Scientist: The binder covers a patch of helices and an exposed strand edge on an HK97 gp10 family phage protein from Pseudodesulfovibrio senegalensis.

The target is: MHLGDNIMKMTTDINKALKQLNKAQRATERQLKKAMTKAAMQFEAESVKRSPIDEGHLQSSHRHKVEQNGSDTTAIVYIPTNSPASDYAIYMHEGTYTLGPTSLQKQGSVGVRVGKKYMERALLEEEDKIIATIVRELKRNLK

The starting 82-residue minibinder is: MKLEIKNMDAELKEIKVDDETYYAARAIYDLSEFSQEKIEEAKKQLTKAIKKLYPGKNFNYAKMIVPIGEKIYILYVFQIIN

Predicted starting complex, target first:
Amino acid sequence: MHLGDNIMKMTTDINKALKQLNKAQRATERQLKKAMTKAAMQFEAESVKRSPIDEGHLQSSHRHKVEQNGSDTTAIVYIPTNSPASDYAIYMHEGTYTLGPTSLQKQGSVGVRVGKKYMERALLEEEDKIIATIVRELKRNLK
Amino acid sequence: MKLEIKNMDAELKEIKVDDETYYAARAIYDLSEFSQEKIEEAKKQLTKAIKKLYPGKNFNYAKMIVPIGEKIYILYVFQIIN
């Protein structure tokens, strides 16, 4: 009976520990989702900063979503491909055009080049800052 | 410290923030050649490389996917924990 009681207590303690680990893991996953959401929004802002001025159409064309599958968290930042607004946004990214006066004034104000490849340039030029955002958000909530 | 990953057009680079070490890699795929299989292979190769550097450590994994124009950009991020 002594051994049976010890084994049952160990099993109960293990089950309690597994429940606490699962609860902590779900909290970490929620924090990672929040971190990736903030990073996606920051990247969108940097892309918008580099984009030509267009009555907000380029800004409003950006979408993001964050999906989780267990410990795998994925942020997707994109311009939807199923509307005329998205065709315009893709042209302004890939095409050839001359900046108008308002876009040139924006370029002087924001301190980065405004024009083609605005989303690509935002990713490549801000990569380290985006990573730092993810890392700091994860650390902030785990301390 | 940079690592070269076979069959992936990306380098794994080391990033230090507040005395902690993170790894990130950026991959660029042509949309016409892209598939979910490329993401899974990249994750496998990156994980293998990081486990070689930090045997017995755990890590968090996340990625940001940016499809635009004829390309897909993926930023992979690994946080080394404990």
């Amino acid at each position: 009976m002594h051994l049976g009681d010890n084994i049952m207590k160990m099993t109960t303690d293990i089950n309690k520990a597994l429940k606490q680990l699962n609860k902590a893991q779900r909290a970490t996953e929620r924090q990672l989702k929040k971190a990736m959401t903030k990073a996606a929004m920051q990247f969108e802002a940097e892309s918008v900063k580099r984009s030509p001025i267009d009555e907000g159409h380029l800004q409003s064309s950006h979408r993001h979503k964050v999906e989780q599958n267990g410990s795998d968290t994925t942020a997707i930042v994109y311009i939807p491909t199923n509307s005329p607004a998205s065709d315009y946004a893709i042209y302004m990214h890939e095409g050839t055009y001359t900046l108008g006066p308002t876009s040139l004034q924006k370029q002087g104000s924001v301190g980065v080049r405004v024009g083609k490849k605005y989303m690509e340039r935002a990713l490549l030029e801000e990569e380290d800052k985006i990573i730092a955002t993810i890392v700091r958000e994860l650390k902030r909530n785990l301390k | 410290m940079k690592l070269e990953i076979k069959n992936m057009d990306a380098e794994l680079k080391e990033i230090k923030v507040d005395d902690e070490t993170y790894y990130a890699a950026r991959a660029i795929y042509d949309l016409s050649e892209f598939s979910q299989e490329k993401i899974e292979e990249a994750k496998k190769q990156l994980t293998k490389a990081i486990k070689k550097l930090y045997p017995g450590k755990n890590f968090n994994y996340a990625k940001m996917i940016v499809p635009i124009g004829e390309k897909i950009y993926i930023l992979y991020v690994f946080q080394i924990i404990n």

How do they fit together?

Colleague: The binder's fourth strand pairs with the target's strand through backbone hydrogen bonds to target T73, A75 and V77, while its sheet lies against the target's helices. All structures and binding outcomes here are computed, and none has been measured.

Scientist: Round one is Y22F+F59L+Q79H. Binder Y22 touches target V135, F59 has no lasting contact, and Q79 grazes target L138. Is it true that this would leave binding unaffected?

Colleague: No, predicted binding rises, and this becomes the working design. F22 reaches target L138 as well as V135, L59 stays uninvolved, and H79 grazes target L138 and L142. Dropping the hydroxyl may suit this greasy patch, but no single edit can take the credit.

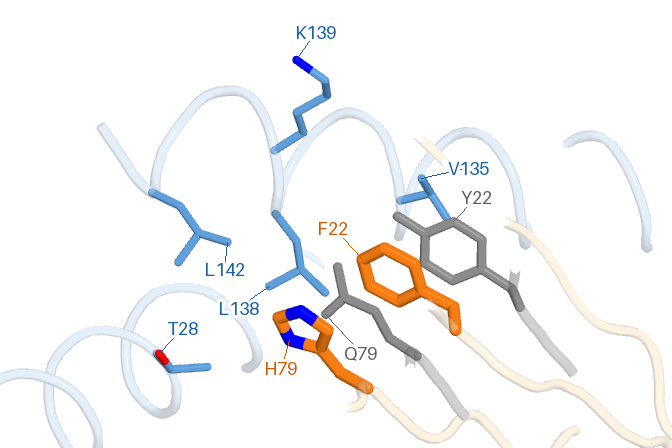
Y22F and Q79H near target V135, L138 and L142, with old side chains gray, new ones orange and target residues blue. The close-ups each come from a single predicted structure, whose polar contacts are dashed; the discussion ignores those that don't recur across predictions.

Scientist: Next is L59Q+Y73L+L75P. Binder L59 has no partner, Y73 hydrogen-bonds to target E120 and touches L123, and L75 lies against target E127 and I131. Gain, loss, or wash?

Colleague: A large predicted loss, so we discard it. L73 keeps its neighbours without the hydrogen bond, P75 touches only target L123, and Q59 brushes target S71. Proline lacks a backbone NH and probably disrupts the binder's sheet.

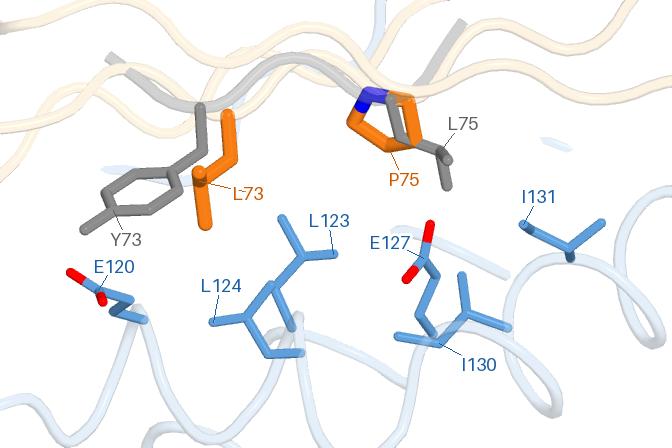
Y73L and L75P near target E120, L123, E127 and I131.

Scientist: In E20D+F22Y+L59I, binder E20 starts out grazing target L142, F22 touches target V135 and L138, and L59 is free. What is the impact on binding strength?

Colleague: It is predicted to be unaffected, and the working design stays. D20 forms a salt bridge with target K139, Y22 loses target L138, and I59 brushes target S71. These changes may cancel, or each may matter little.

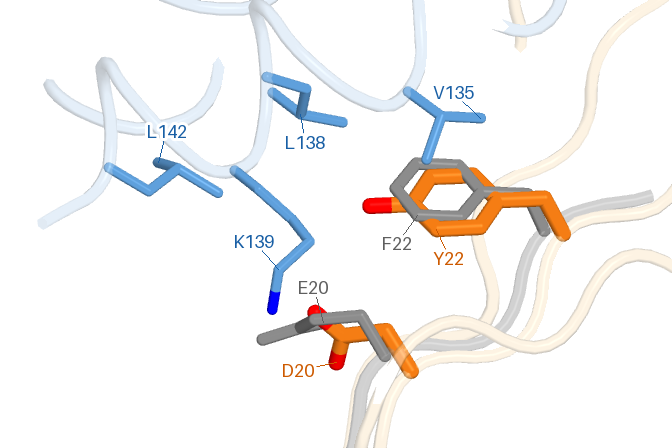
F22Y and E20D near target V135, L138, K139 and L142.

Scientist: Binder A62 sits against target L32, M36 and T73. Would the binder bind better or worse after A62L?

Colleague: Better, by prediction, and we carry it forward. L62 touches the same residues, and binder N60 now reaches target L32. Leucine probably fills hydrophobic space that alanine's methyl leaves empty, and this time the gain belongs to one edit.

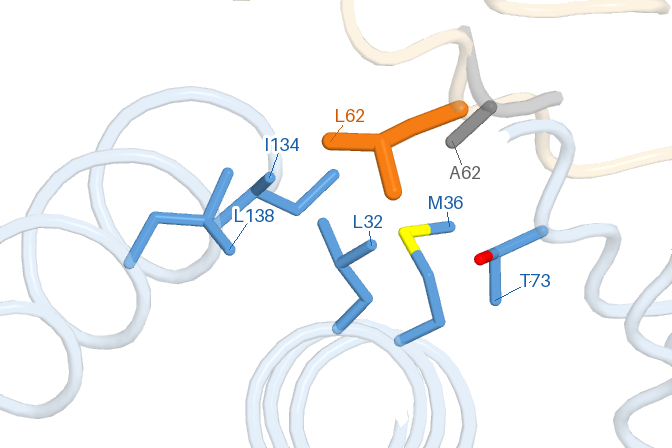
A62L near target L32, M36 and T73.

Scientist: Consider K43Q+M64I+I68V. Binder K43 forms a salt bridge with target D72, M64 touches target F43, V77 and I130, and I68 touches target H93 and M119. How would you characterise the effect?

Colleague: Neutral: modelled binding is unaltered, so we leave these out. Q43 hydrogen-bonds to target D72, I64 switches to target M36, and V68 keeps both partners. Retaining each site's polar or hydrophobic character may be enough here.

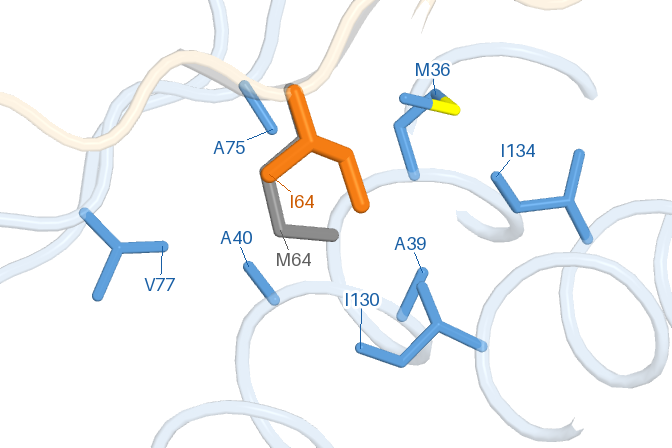
M64I near target M36, V77 and I130.

Scientist: Now F22L+K63Q+I68W. Binder F22 covers target V135 and L138, and I68 meets target H93 and M119. Binder K63 pairs with the target's strand, hydrogen-bonds to target T74 and salt-bridges D72. Is this predicted to strengthen or weaken binding?

Colleague: To weaken it, so it is dropped. L22 loses target L138, and Q63 loses the salt bridge but keeps the hydrogen bonds. W68 adds target I79 and A89, plus a hydrogen bond to H93. The lost charge or tryptophan's bulk could outweigh those additions.

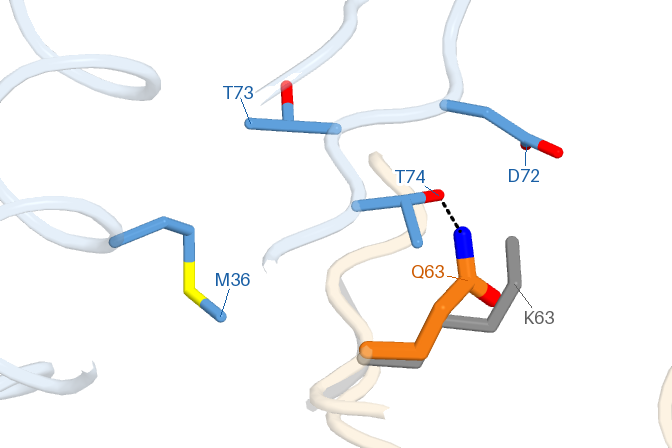
K63Q near target D72, T73 and T74.

Scientist: Binder N60 rests on target L32. Is it true that N60H would leave binding unaffected?

Colleague: Yes, essentially unaffected in the prediction, and we keep asparagine. H60 rests on the same leucine, so the ring apparently adds nothing useful.

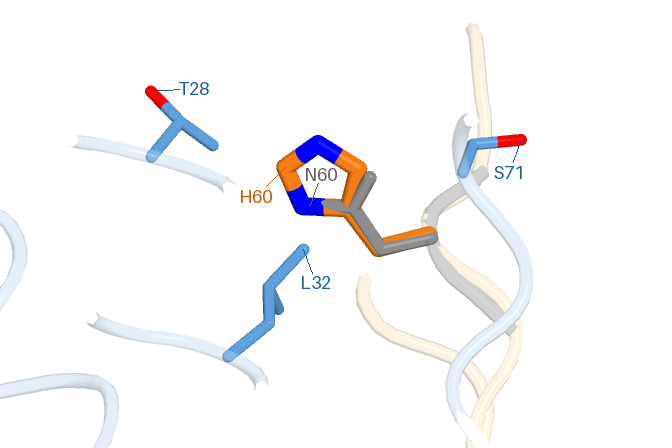
N60H near target T28, L32 and S71.

Scientist: Binder Y61 makes backbone hydrogen bonds with target S71 and T73 and leans on D72. Is Y61R a gain, loss, or wash?

Colleague: A predicted wash, so tyrosine stays. R61 keeps the backbone bonds, adds a hydrogen bond to target S71 and salt-bridges D72, while binder K63 loses its own bridge to that aspartate. One charged partner seems simply to replace another.

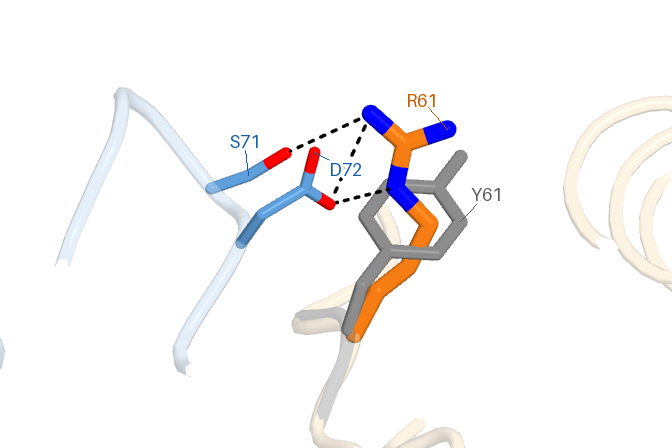
Y61R beside target S71 and D72.

Scientist: Take K13N+I65W+Y73H. Binder K13 salt-bridges target E127 and D128, and I65 pairs with the target's strand and touches target T74. Binder Y73 hydrogen-bonds to target E120 and touches L123 and L124. What is the impact?

Colleague: Predicted binding strength decreases, and the working design stands. N13 loses both bridges, and H73 loses the hydrogen bond and target L124. W65 keeps the pairing and adds target I76. The lost polar contacts along the target's acidic helix are a plausible cause.

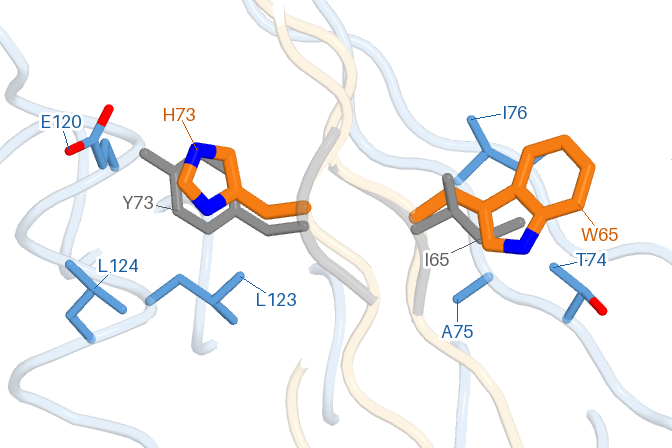
I65W and Y73H near target T74, I76, E120 and L123.

Scientist: With F22L+L59N+V66M, binder F22 starts on target V135 and L138, L59 brushes target S71, and V66 sits among target F43, M119 and L123. Would binding be better or worse?

Colleague: Worse, according to the model, so none is kept. L22 loses target L138, N59 has no stable partner, and M66 keeps valine's neighbours. Binder M64 also slips off target V77, so the longer methionine may crowd the interface.

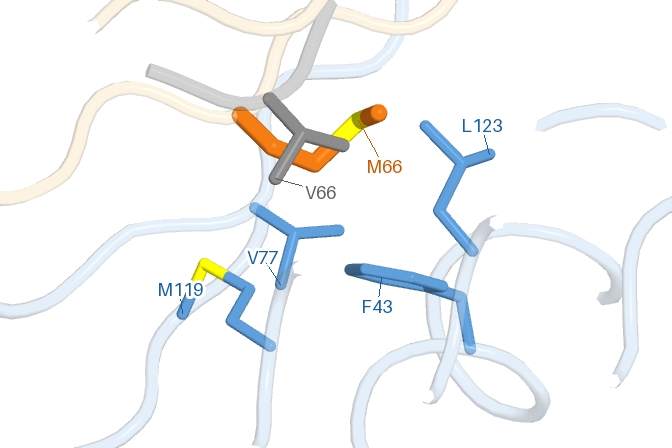
V66M near target F43, V77, M119 and L123.

Scientist: Then comes K63R+I68V+L75K. Binder K63 bonds to the target's strand and salt-bridges target D72, I68 touches target H93 and M119, and L75 touches target E127 and I131. Characterise the effect on binding.

Colleague: Neutral by prediction, so the working design is unchanged. R63 and V68 preserve their contacts. K75 trades target I131 for L123 and a salt bridge to E127, which binder K13 gives up. That tolerance suggests proline's backbone effect, or the edits accompanying it, mattered more in round two than losing leucine.

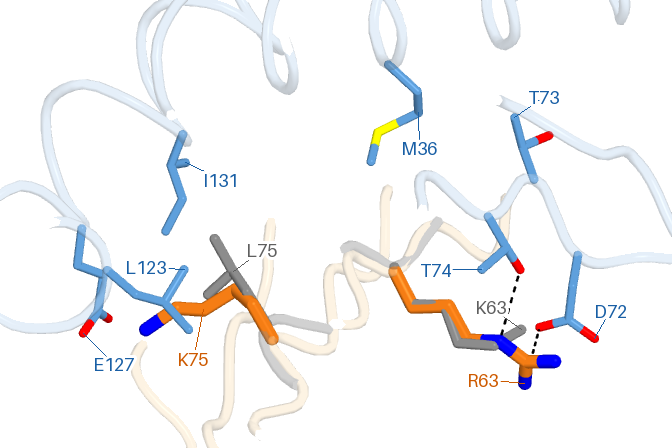
K63R and L75K near target D72, T74, L123 and E127.

Scientist: What about D18W+L62W+G69Y? Binder D18 salt-bridges target K139, L62 touches target L32, M36 and T73, and G69 grazes target E94. Is it predicted to strengthen or weaken binding?

Colleague: To weaken it greatly, and we discard it. The binder shifts position, neither tryptophan holds a contact, and Y69 lands on target I131. Tryptophan may overfill the space that suits leucine, though the lost bridge or the replaced loop glycine could contribute.

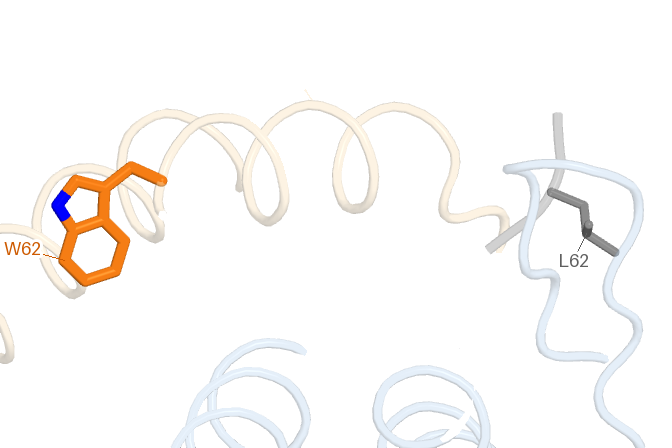
L62W, with the old binder laid onto the new pose and no target residue close enough to draw.

Scientist: Consider K13R+F22L+V66H. Binder K13 bridges target E127 and D128, F22 touches target V135 and L138, and V66 touches target F43, M119 and L123. Would this leave binding unaffected?

Colleague: No, computed binding drops, so we pass it over. R13 keeps both bridges, and L22 again loses target L138. H66 adds target V77, which binder M64 loses. A larger, polar ring probably fits this hydrophobic site poorly.

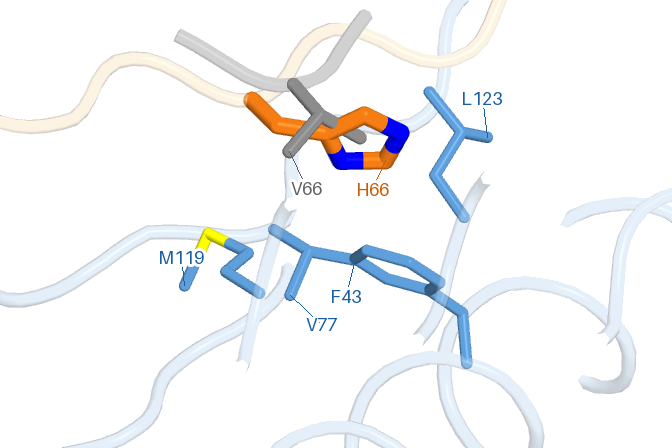
V66H near target F43, V77, M119 and L123.

Scientist: And F22L alone, replacing the binder ring that covers target V135 and L138: gain, loss, or wash?

Colleague: A wash in the predictions, and phenylalanine stays. L22 touches only target V135, while binder H79 picks up target L138. Since this edit is tolerated alone, its companions become the likelier causes in rounds six, ten and thirteen.

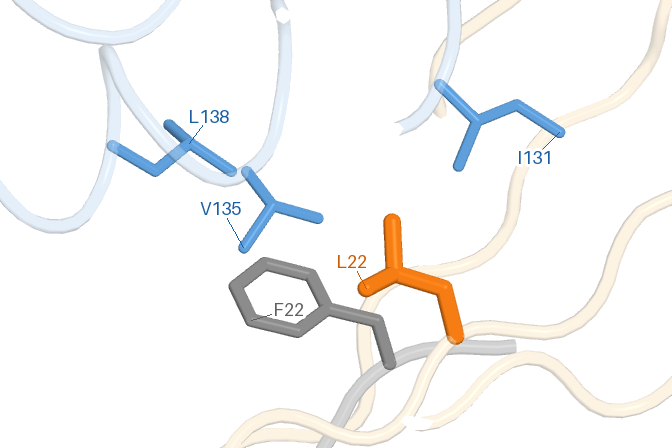
F22L near target I131, V135 and L138.

Scientist: In D18Y+N60Y+V66D, binder D18 begins bridged to target K139, N60 on target L32, and V66 among target F43, M119 and L123. What happens to binding strength?

Colleague: The predicted strength falls sharply, and the edits are dropped. The binder cannot be placed reliably, so its new contacts are unknown. Burying aspartate's charge among hydrophobic residues is a likely cause, but either tyrosine might also matter.

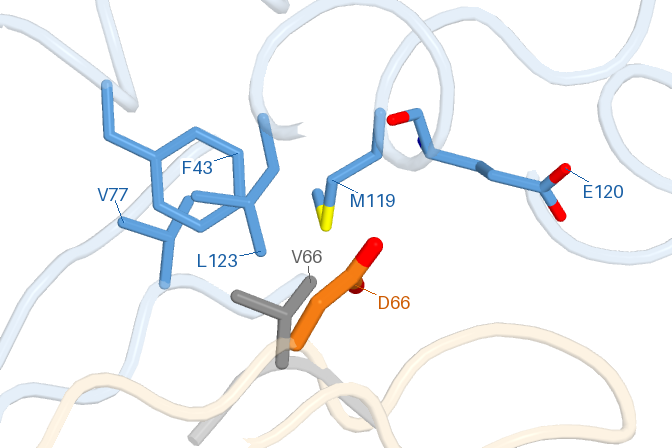
V66D with target F43, V77, M119, E120 and L123.

Scientist: Next is A10L+L31K+H79Q. Binder A10 and L31 have no lasting contact, and H79 touches target L142. Better or worse?

Colleague: Better, as predicted binding goes, and it becomes the working design. L10 and K31 still have no target partner, and the restored Q79 rests on target L138. The contacts do not explain the gain; an effect on the binder's own fold is possible.

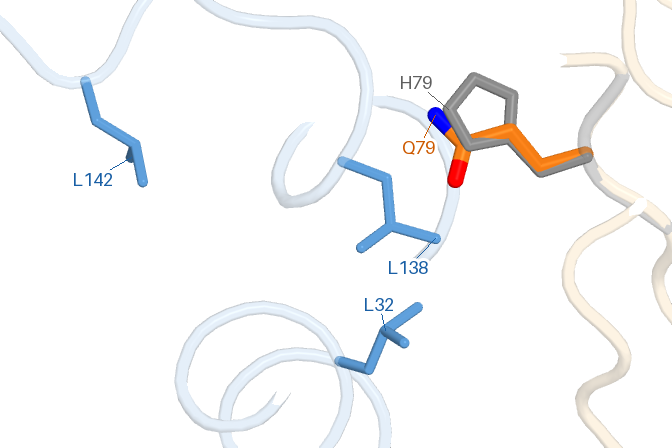
H79Q near target L32, L138 and L142.

Scientist: Take A24S+V66F+Y73A. Binder A24 touches target I131, V66 touches target F43 and M119, and Y73 hydrogen-bonds to target E120 and touches L123. How would you characterise the effect?

Colleague: Strongly unfavourable: modelled binding suffers badly, so we keep the working design. S24 only grazes target I131, and A73 only grazes target L123, with no hydrogen bond. F66 trades target M119 for V77 and L123. Crowding at binder position 66 and a gap at 73 could both contribute.

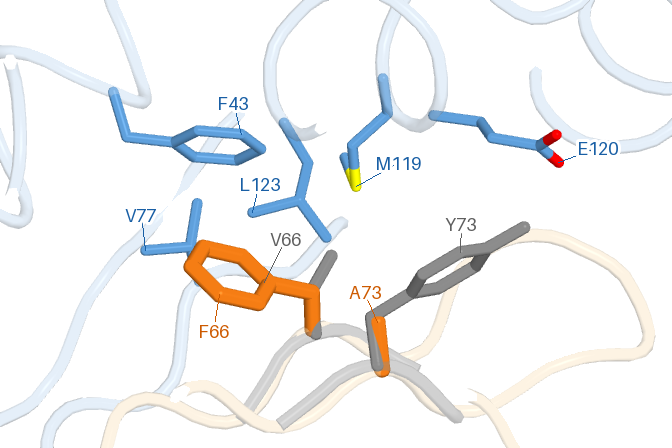
V66F and Y73A near target F43, V77, M119, E120 and L123.

Scientist: Which design comes out best overall?

Colleague: The one from round sixteen, carrying A10L+Y22F+L31K+F59L+A62L. Its modelled interface is confident, and its predicted binding is far better than the start's.

Its sequence is: MKLEIKNMDLELKEIKVDDETFYAARAIYDKSEFSQEKIEEAKKQLTKAIKKLYPGKNLNYLKMIVPIGEKIYILYVFQIIN

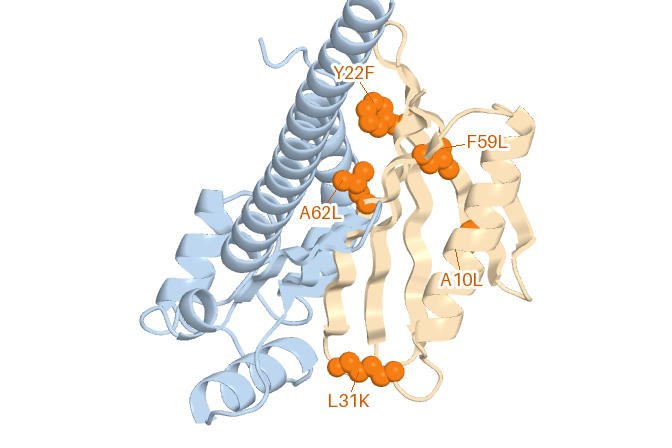
The whole final complex, with the target pale blue, the binder pale orange and side chains that differ from the start as orange spheres.

Scientist: So what does this target want from a binder?

Colleague: The predictions favour a strand whose backbone, at binder positions 61, 63 and 65, pairs with the target's exposed edge. Between these, they favour leucine at 62 against target L32 and M36, methionine or isoleucine at 64, and compact valine at 66 against target F43 and M119. Isoleucine or valine suits binder position 68, and phenylalanine or leucine suits 22.

They also favour keeping binder Y73 for its hydrogen bond to target E120, a positive residue at binder position 13 facing target E127 and D128, and binder D18 opposite target K139. New salt bridges to target D72 or E127 tend to displace existing ones without a predicted gain.

The things to avoid are larger or polar residues at binder position 66, tryptophan at 62, smaller residues at 73 and proline within the sheet. Every design with one of these has weaker predicted binding, but each also carries other edits, so those warnings remain inferences.